Nanobody substitutions against a putative membrane steroid-binding protein from Perkinsus

A tryptophan on a helix is the landmark of this site on the target, a putative membrane steroid-binding protein from Perkinsus. Together with a methionine and leucines from the target's loops, it offers the binder a hydrophobic surface, while other parts of the site carry lysines, glutamates and histidines. All structures and outcomes here are computed rather than measured, with each effect drawn from a comparison of predicted interfaces.

Target sequence: MYMGLKGKVYDVTKSPMLGVPGEHYAKIWAGKDCTVSMCLLSLKAEDANRTDWDAIQKEKPQYRKTLLSWVKHFHDKYPVVGYVEEYITDGRDLEAEDKQDWIEIEEIEKAKAAEKAAILEKNRKEAAAKKTAAK

Starting nanobody (VHH) sequence: QVQLQESGGGLVEAGGSLRLSCLGSGLGFSLIFAGWFRQAPGKEREFVASINMIGGETNYADSVKGRFTISRDNAKNTVYLQMSSLKPEDTAVYYCAGYDRYINDVWGQGTQVTVSS

Modelled complex:
């Protein structure tokens, strides 16, 4: 079970969700370039294999953040087994792109950690306020 | 950390109905994709249904189309599976699963559905 994402082909066979045979994610994404689908969080078949990789990321900052979060997820869990020919023959320097992507991924991960810490602190203050009000 | 908890399983006669619920909880939790999977003893886990929590797009396994309906309540961070016209072959442990807004996969512990003939 292979999926393309941002110029790389990943083997997702061991994914308990993506690698489930014969249905749903496999029907949509098996053997497909899923870059645009992951930008959009789209399960639509017409969004698979789209090649407007750069344009879609520029439409909204959130599309690029979402895509890079998927890139980290795939990198952490699945082996790279190839490259998407159309992506790499577009005159791209994939190595330089990956380096820039990973700088941004690190910033996204820092922002996620800060958001979680802020939510934890808010919940602690609300719980403390409830205890004080009950006295 | 994000957690999913299924409920609504049980024993039902063939032709009957059940509604499964999947409650998401955790700090700042929201799902972006959610779905139901099932596994009968001695069989591989199979996909049942999915929903995009943002746009509401749904997908179903061919074996459940027309009988099962997945739905959501974003205010409650809950996903439902309405099962109708149940058959003995629907007997399985049903798992809720999905991706949270941080793109982490999350799984519930499962709820047993048993359909008697």
């Amino acid at each position: 079970m292979y999926m393309g994402l941002k110029g790389k082909v990943y083997d997702v066979t061991k994914s308990p969700m993506l690698g489930v045979p014969g249905e749903h994610y496999a029907k949509i994404w098996a053997g497909k370039d899923c870059t645009v689908s992951m930008c959009l969080l789209s399960l639509k078949a017409e969004d698979a294999n789209r090649t407007d990789w750069d344009a879609i990321q520029k439409e909204k900052p959130q599309y690029r953040k979402t895509l890079l979060s998927w890139v980290k997820h795939f990198h952490d869990k699945y082996p790279v087994v190839g490259y998407v020919e159309e992506y790499i023959t577009d005159g791209r320097d994939l190595e330089a792109e990956d380096k820039q992507d990973w700088i941004e991924i690190e910033e996204i991960e820092k922002a996620k950690a800060a958001e979680k810490a802020a939510i934890l602190e808010k919940n602690r203050k609300e719980a403390a306020a409830k205890k004080t009000a009950a006295k | 950390q994000v957690q999913l908890q299924e409920s609504g399983g049980g024993l039902v006669e063939a032709g009957g109905s059940l509604r499964l619920s999947c409650l998401g909880s955790g700090l700042g939790f929201s799902l972006i994709f959610a779905g139901w999977f099932r596994q009968a003893p001695g069989k591989e886990r199979e996909f049942v249904a999915s929903i995009n929590m943002i746009g509401g797009e749904t997908n179903y396994a061919d074996s459940v189309k027309g009988r099962f309906t997945i739905s959501r309540d974003n205010a409650k961070n809950t996903v439902y599976l309405q099962m109708s016209s149940l058959k003995p072959e629907d007997t399985a442990v049903y798992y809720c699963a999905g991706y949270d807004r941080y793109i982490n996969d999350v799984w519930g512990q499962g709820t047993q559905v048993t359909v008697s003939s």

Numbering runs sequentially along each chain and follows no antibody scheme. In the starting model, target Trp70 is contacted by the binder's Phe33 in CDR1 and by Tyr99 and Ile103 in CDR3. CDR2 lies along the target loop from Leu41 to Lys44, and the framework residues Phe37 and Trp107 rest against target Met17. Each variant is built on and compared with the template, meaning the best design so far, which at first is the starting nanobody.

Under E57D, N59Y and Y99R together, predicted binding to the target is severely impaired. In the template, Glu57 and Asn59 of CDR2 lie against target Lys44 and His24 respectively, and Tyr99 sits against target Met17 and Trp70. The variant cannot be placed reliably on the target, so its contacts are unknown. A charged arginine on that hydrophobic surface is a plausible cause, but it cannot be separated from the CDR2 changes. The template is unchanged.

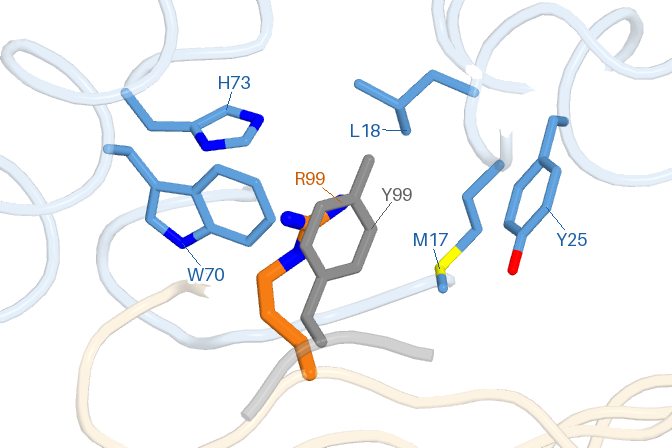
Close-up of Y99R, with the old side chain in gray, the new one in orange, and target Met17, Leu18, Tyr25, Trp70 and His73 in blue. In every panel, a dashed line is a polar contact in that particular model; some don't hold up in repeat predictions, and the text doesn't count them.

When F33Y, Y102H and I103N are modeled together, the complex is destabilized. Tyr33 keeps the phenylalanine's contacts with target Leu41, Leu43 and Trp70 and adds hydrogen bonds to the backbone of Leu41 and Ser42. In CDR3, His102 still touches target Lys112 but loses the tyrosine's hydrogen bonds to Lys112 and Glu115 and its contact with Lys116. Asn103 keeps a backbone hydrogen bond to target His73, though it no longer packs against that residue and puts a polar amide beside Trp70. The CDR3 losses may outweigh the new hydrogen bonds, and none of these substitutions is kept.

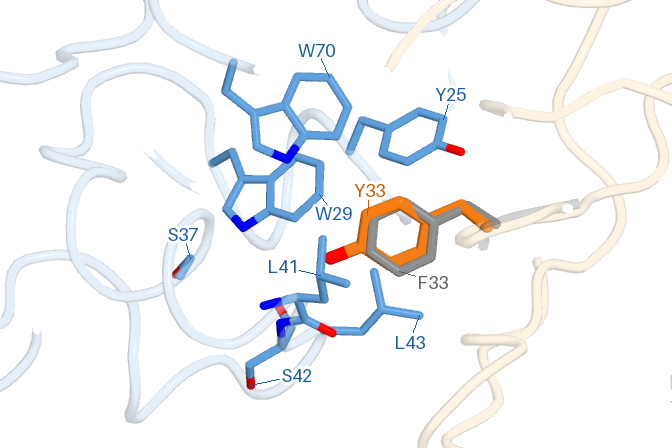
Close-up of F33Y with target residues including Leu41, Ser42, Leu43 and Trp70.

According to the structural model, the combination of L27V, E57Q and N59S leaves binding about the same. Val27 in CDR1 reaches target Ile119 and Leu120 as the leucine does, so a shorter aliphatic side chain seems adequate on this helix. Gln57 only grazes target Leu43 and Lys44, while Ser59 stays against target His24 and forms a hydrogen bond to it. These changes may be individually minor or may offset one another. The starting design remains the template.

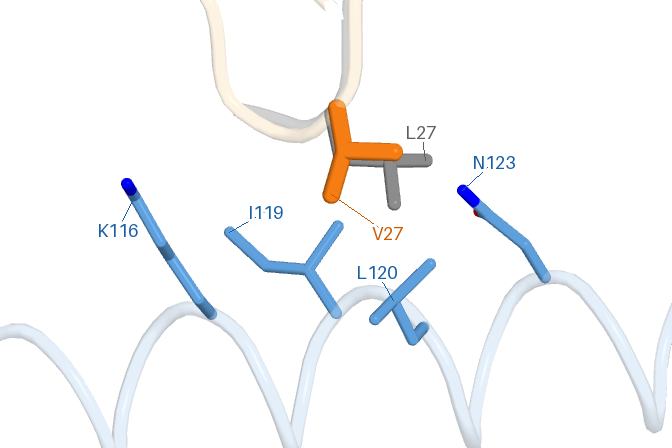
Close-up of L27V with target Lys116, Ile119, Leu120 and Asn123.

Variant Y99D, assessed against the target, shows a large loss in predicted affinity. The aromatic ring that lies on target Met17 and Trp70 gives way to a short carboxylate, and no dependable bound arrangement emerges. Aspartate covers little nonpolar surface and is costly to strip of water, which probably explains the loss. This single substitution also suggests that a charge at position 99 could account for the earlier result with Y99R. It is not carried forward.

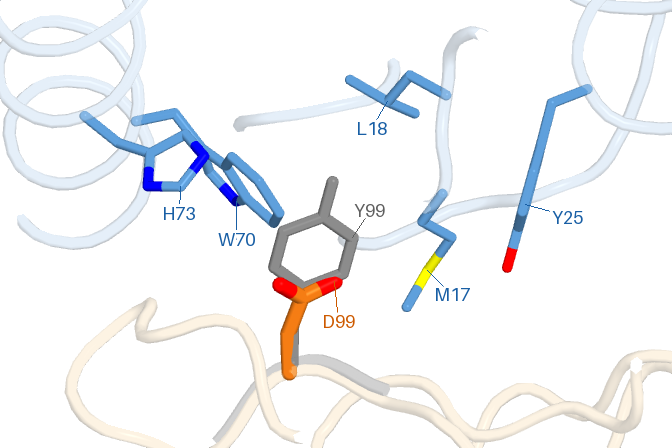
Close-up of Y99D with target Met17, Leu18, Tyr25, Trp70 and His73.

Binding under Y102F is predicted to be preserved. Removing the hydroxyl from this CDR3 residue removes its hydrogen bond to target Glu115. The ring now leans on Glu115 as well as Lys112 and Lys116, and the backbone hydrogen bond to Lys112 survives. The useful feature therefore appears to be the ring, which can lie along the aliphatic stems of these charged side chains. With no gain, the template keeps Tyr102.

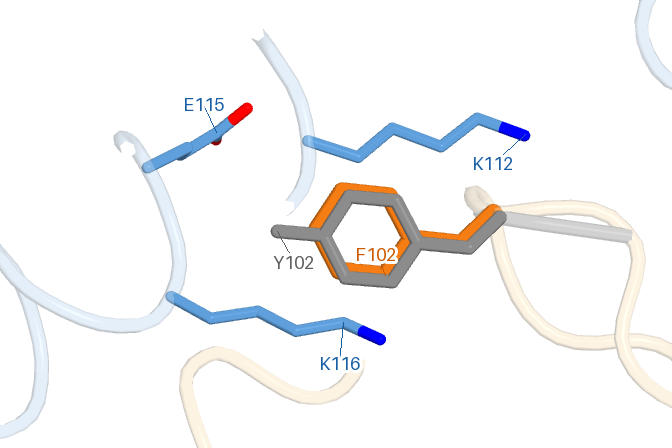
Close-up of Y102F with target Lys112, Glu115 and Lys116.

When G55R is modeled, the complex is stabilized. Gly55 in CDR2 has no lasting contact with the target, whereas arginine reaches across and forms hydrogen bonds to the backbone of target Leu40 and Leu41. Carbonyl groups where a helix gives way to a loop often lack partners, and a long side chain rich in donors plausibly suits them. G55R joins the template.

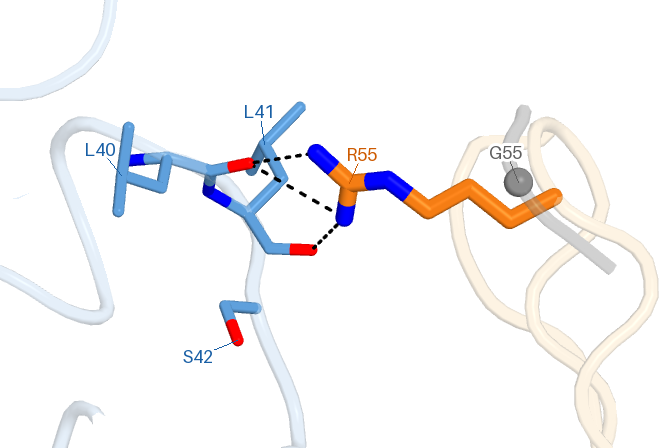
Close-up of G55R with target Leu40, Leu41 and Ser42.

According to the model, F33L, N59H and Y102P together decrease binding. Leu33 keeps contact with target Trp70 but not with Leu41 or Leu43, while His59 touches and hydrogen-bonds to target His24 just as Asn59 does in the current template. Pro102 retains only a contact with target Lys112, losing the hydrogen bonds and the packing against Glu115 and Lys116. Its neighbors suffer too: Arg101 loses its salt bridge to target Glu115, and Ile103 its backbone hydrogen bond to target His73. Proline restricts the backbone and lacks an amide hydrogen, so it may distort CDR3, although this variant does not isolate it. The template stays as it is.

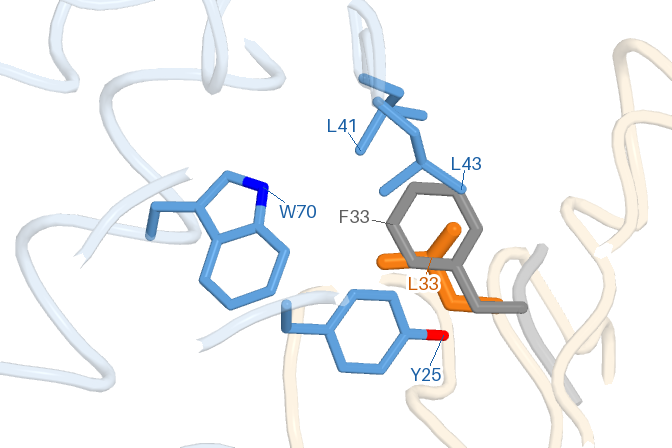
Close-up of F33L, made alongside N59H and Y102P, with target Tyr25, Leu41, Leu43 and Trp70.

Variant F33L, taken alone, shows essentially no change in predicted affinity. Leucine gives up the ring's contact with target Leu41 but holds on to Leu43 and Trp70, and binder Glu57 gains a salt bridge to target Lys44. Position 33 apparently does not need to be aromatic, which points to the other substitutions, or to the combination, as the source of the preceding loss. The template is unchanged.

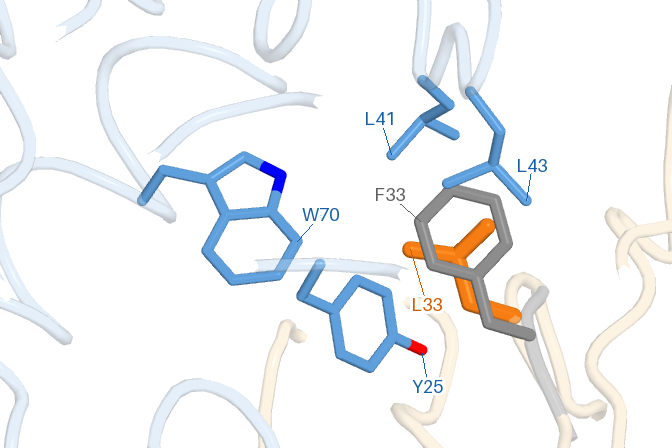
Close-up of F33L alone with target Tyr25, Leu41, Leu43 and Trp70.

Predicted binding under Y99W is improved. Tryptophan keeps the tyrosine's contacts with target Met17 and Trp70, extends to Leu18 and Tyr25, and forms a hydrogen bond to His73. The larger indole seems to fill this hydrophobic part of the site more completely, a reading consistent with the poor results of both variants that place a charge here. Y99W joins G55R in the template.

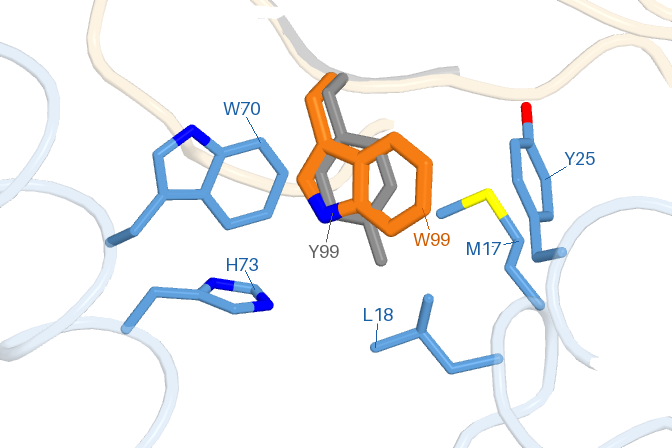
Close-up of Y99W with target Met17, Leu18, Tyr25, Trp70 and His73.

When I32V is modeled, the stability of the complex is essentially unaffected. This CDR1 residue touches target Leu41 as either isoleucine or valine, so the extra carbon appears dispensable. Elsewhere, binder Tyr102 stops packing against target Glu115, at no evident net cost. This variant does not replace the template.

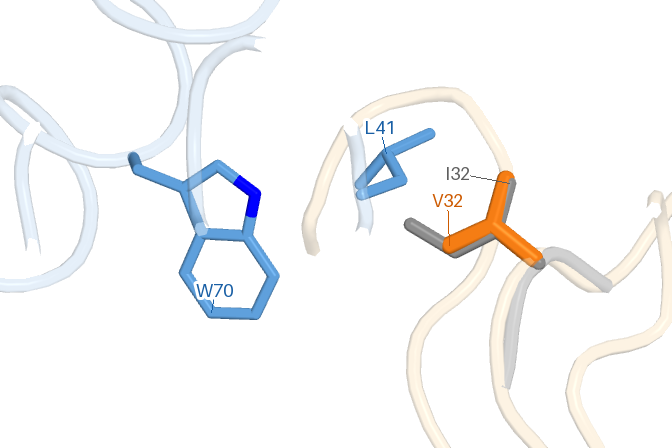
Close-up of I32V with target Leu41 and Trp70.

In the structural model, S30G leaves binding much as it is. Neither serine nor glycine at this CDR1 position makes a persistent contact with the target, so there is little at the interface to lose. Binder Leu27 picks up a contact with target Ile119 without shifting the outcome, and the template keeps Ser30.

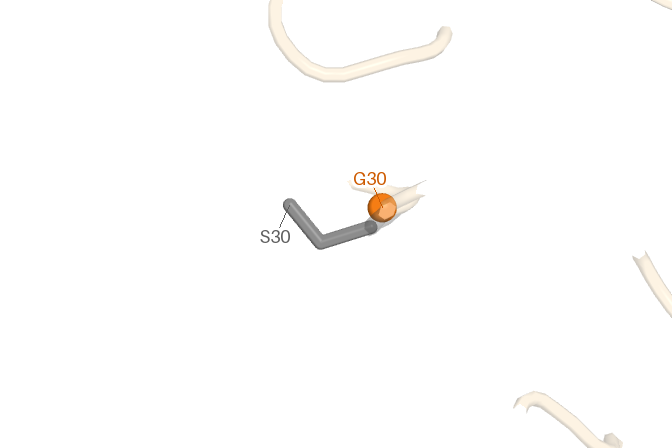
Close-up of S30G, with no target residue near enough to be drawn.

The variant combining I32V, F33L and N52S shows a gain in predicted affinity. Val32 still touches target Leu41, and Leu33 now matches the phenylalanine's contacts with Leu41, Leu43 and Trp70. Ser52 in CDR2 keeps the asparagine's hydrogen bond to the backbone of target Leu41 and adds contact with Leu43. Further away, binder Phe29 settles against target Lys112, Glu115 and Ile119, while Arg55 loses its hydrogen bonds to the target backbone and Trp99 loses its bond to His73.

The smaller side chains may let CDR1 and CDR2 seat differently. I32V and F33L are each neutral alone, but N52S is never tried by itself, so the gain could come from it or from the combination. All three enter the template.

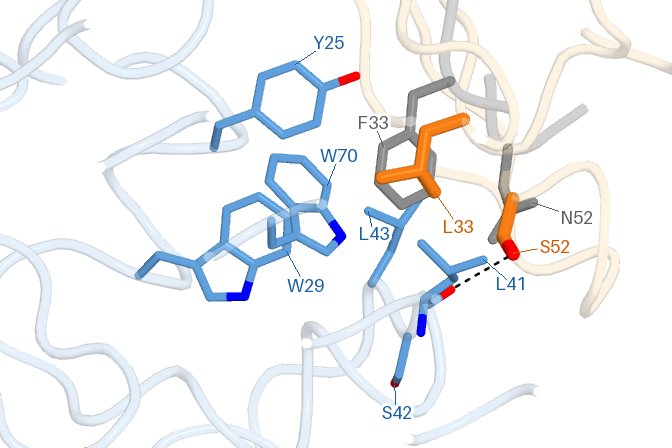
Close-up of F33L and N52S with target Tyr25, Trp29, Leu41, Ser42, Leu43 and Trp70.

Binding under D105R is predicted to be severely impaired. In the template, Asp105 of CDR3 touches target Met17 and forms a salt bridge with target Lys77. With arginine, the model finds no trustworthy placement for the binder. The likely reason is that an attraction to Lys77 is replaced by a bulky side chain of the same charge as the lysine. The template keeps Asp105.

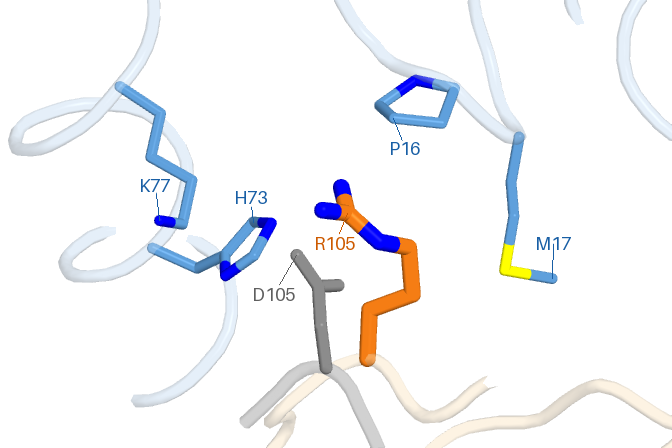
Close-up of D105R with target Pro16, Met17, His73 and Lys77.

When D105F is modeled, the complex is strongly destabilized. Phenylalanine lies against target Pro16 as well as Met17, but it cannot form the salt bridge to Lys77. CDR1 also loosens, with Leu27 leaving target Asn123 and Phe29 leaving target Lys112 and Glu115. Added hydrophobic contact does not seem to compensate for the lost charge pair, and the substitution is dropped.

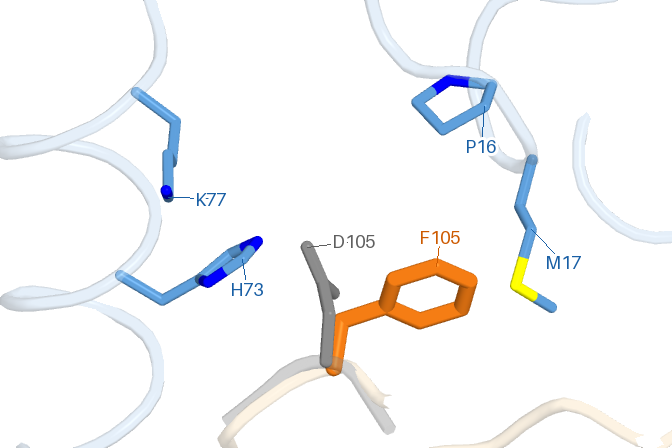
Close-up of D105F with target Pro16, Met17, His73 and Lys77.

According to the model, D105Q decreases binding, though less drastically than arginine or phenylalanine. Glutamine touches target Pro16 and Met17 and again lacks the salt bridge. Binder Phe29 loses its contacts with target Lys112, Glu115 and Ile119, while Leu27 gains contact with target Leu120 and Tyr102 gains a backbone hydrogen bond to Lys112. Since even a polar, neutral replacement falls short, the negative charge is probably what matters most at this position. The template is unchanged.

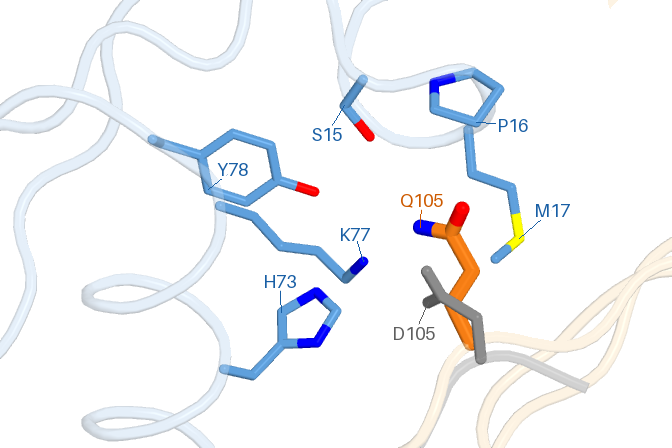
Close-up of D105Q with target residues including Pro16, Met17, His73 and Lys77.

The best design overall carries I32V, F33L, N52S, G55R and Y99W. It is predicted to bind far better than the starting nanobody, and its interface is modeled with confidence.

Final sequence: QVQLQESGGGLVEAGGSLRLSCLGSGLGFSLVLAGWFRQAPGKEREFVASISMIRGETNYADSVKGRFTISRDNAKNTVYLQMSSLKPEDTAVYYCAGWDRYINDVWGQGTQVTVSS

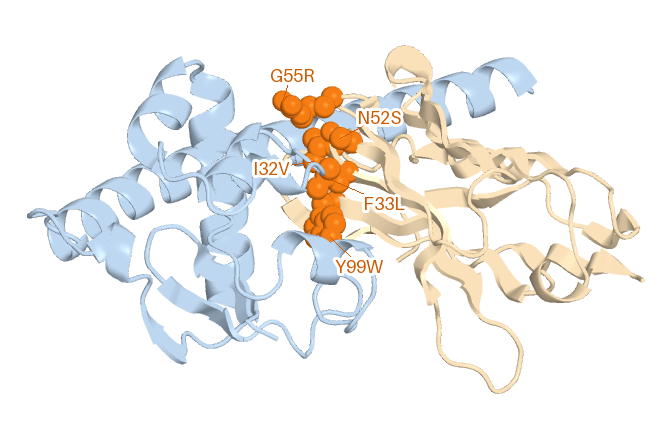
The whole final complex, with the target in pale blue, the binder in pale orange, and the side chains that differ from the start as orange spheres.

The predictions favor a binder that covers the target's hydrophobic surface and pairs with the charges around it. The clearest preferences are in CDR3. Position 99 does best with a large aromatic, tryptophan over tyrosine, against target Met17, Leu18, Tyr25 and Trp70, and position 105 does best with aspartate opposite target Lys77. Either tyrosine or phenylalanine serves at 102 against target Lys112 and Glu115. The final model also retains Ile103 on target Trp70, Arg101 paired with target Glu115, and Phe37 and Trp107 on target Met17, though none of these is tested alone.

Along the target loop from Leu41 to Lys44, the predictions favor Val32, Leu33 and Ser52 as a set of compact side chains that preserve both hydrophobic contact and a hydrogen bond to the target backbone. Arginine is favored over glycine at 55 when introduced, although in the final model it rests on target Ser42, near the like charge of Lys44, without its original hydrogen bonds. The changes to avoid are a charge at 99 and the loss of the acid at 105. With less certainty, because they are tried only in combinations, the predictions also argue against proline or histidine at 102 and a polar residue at 103.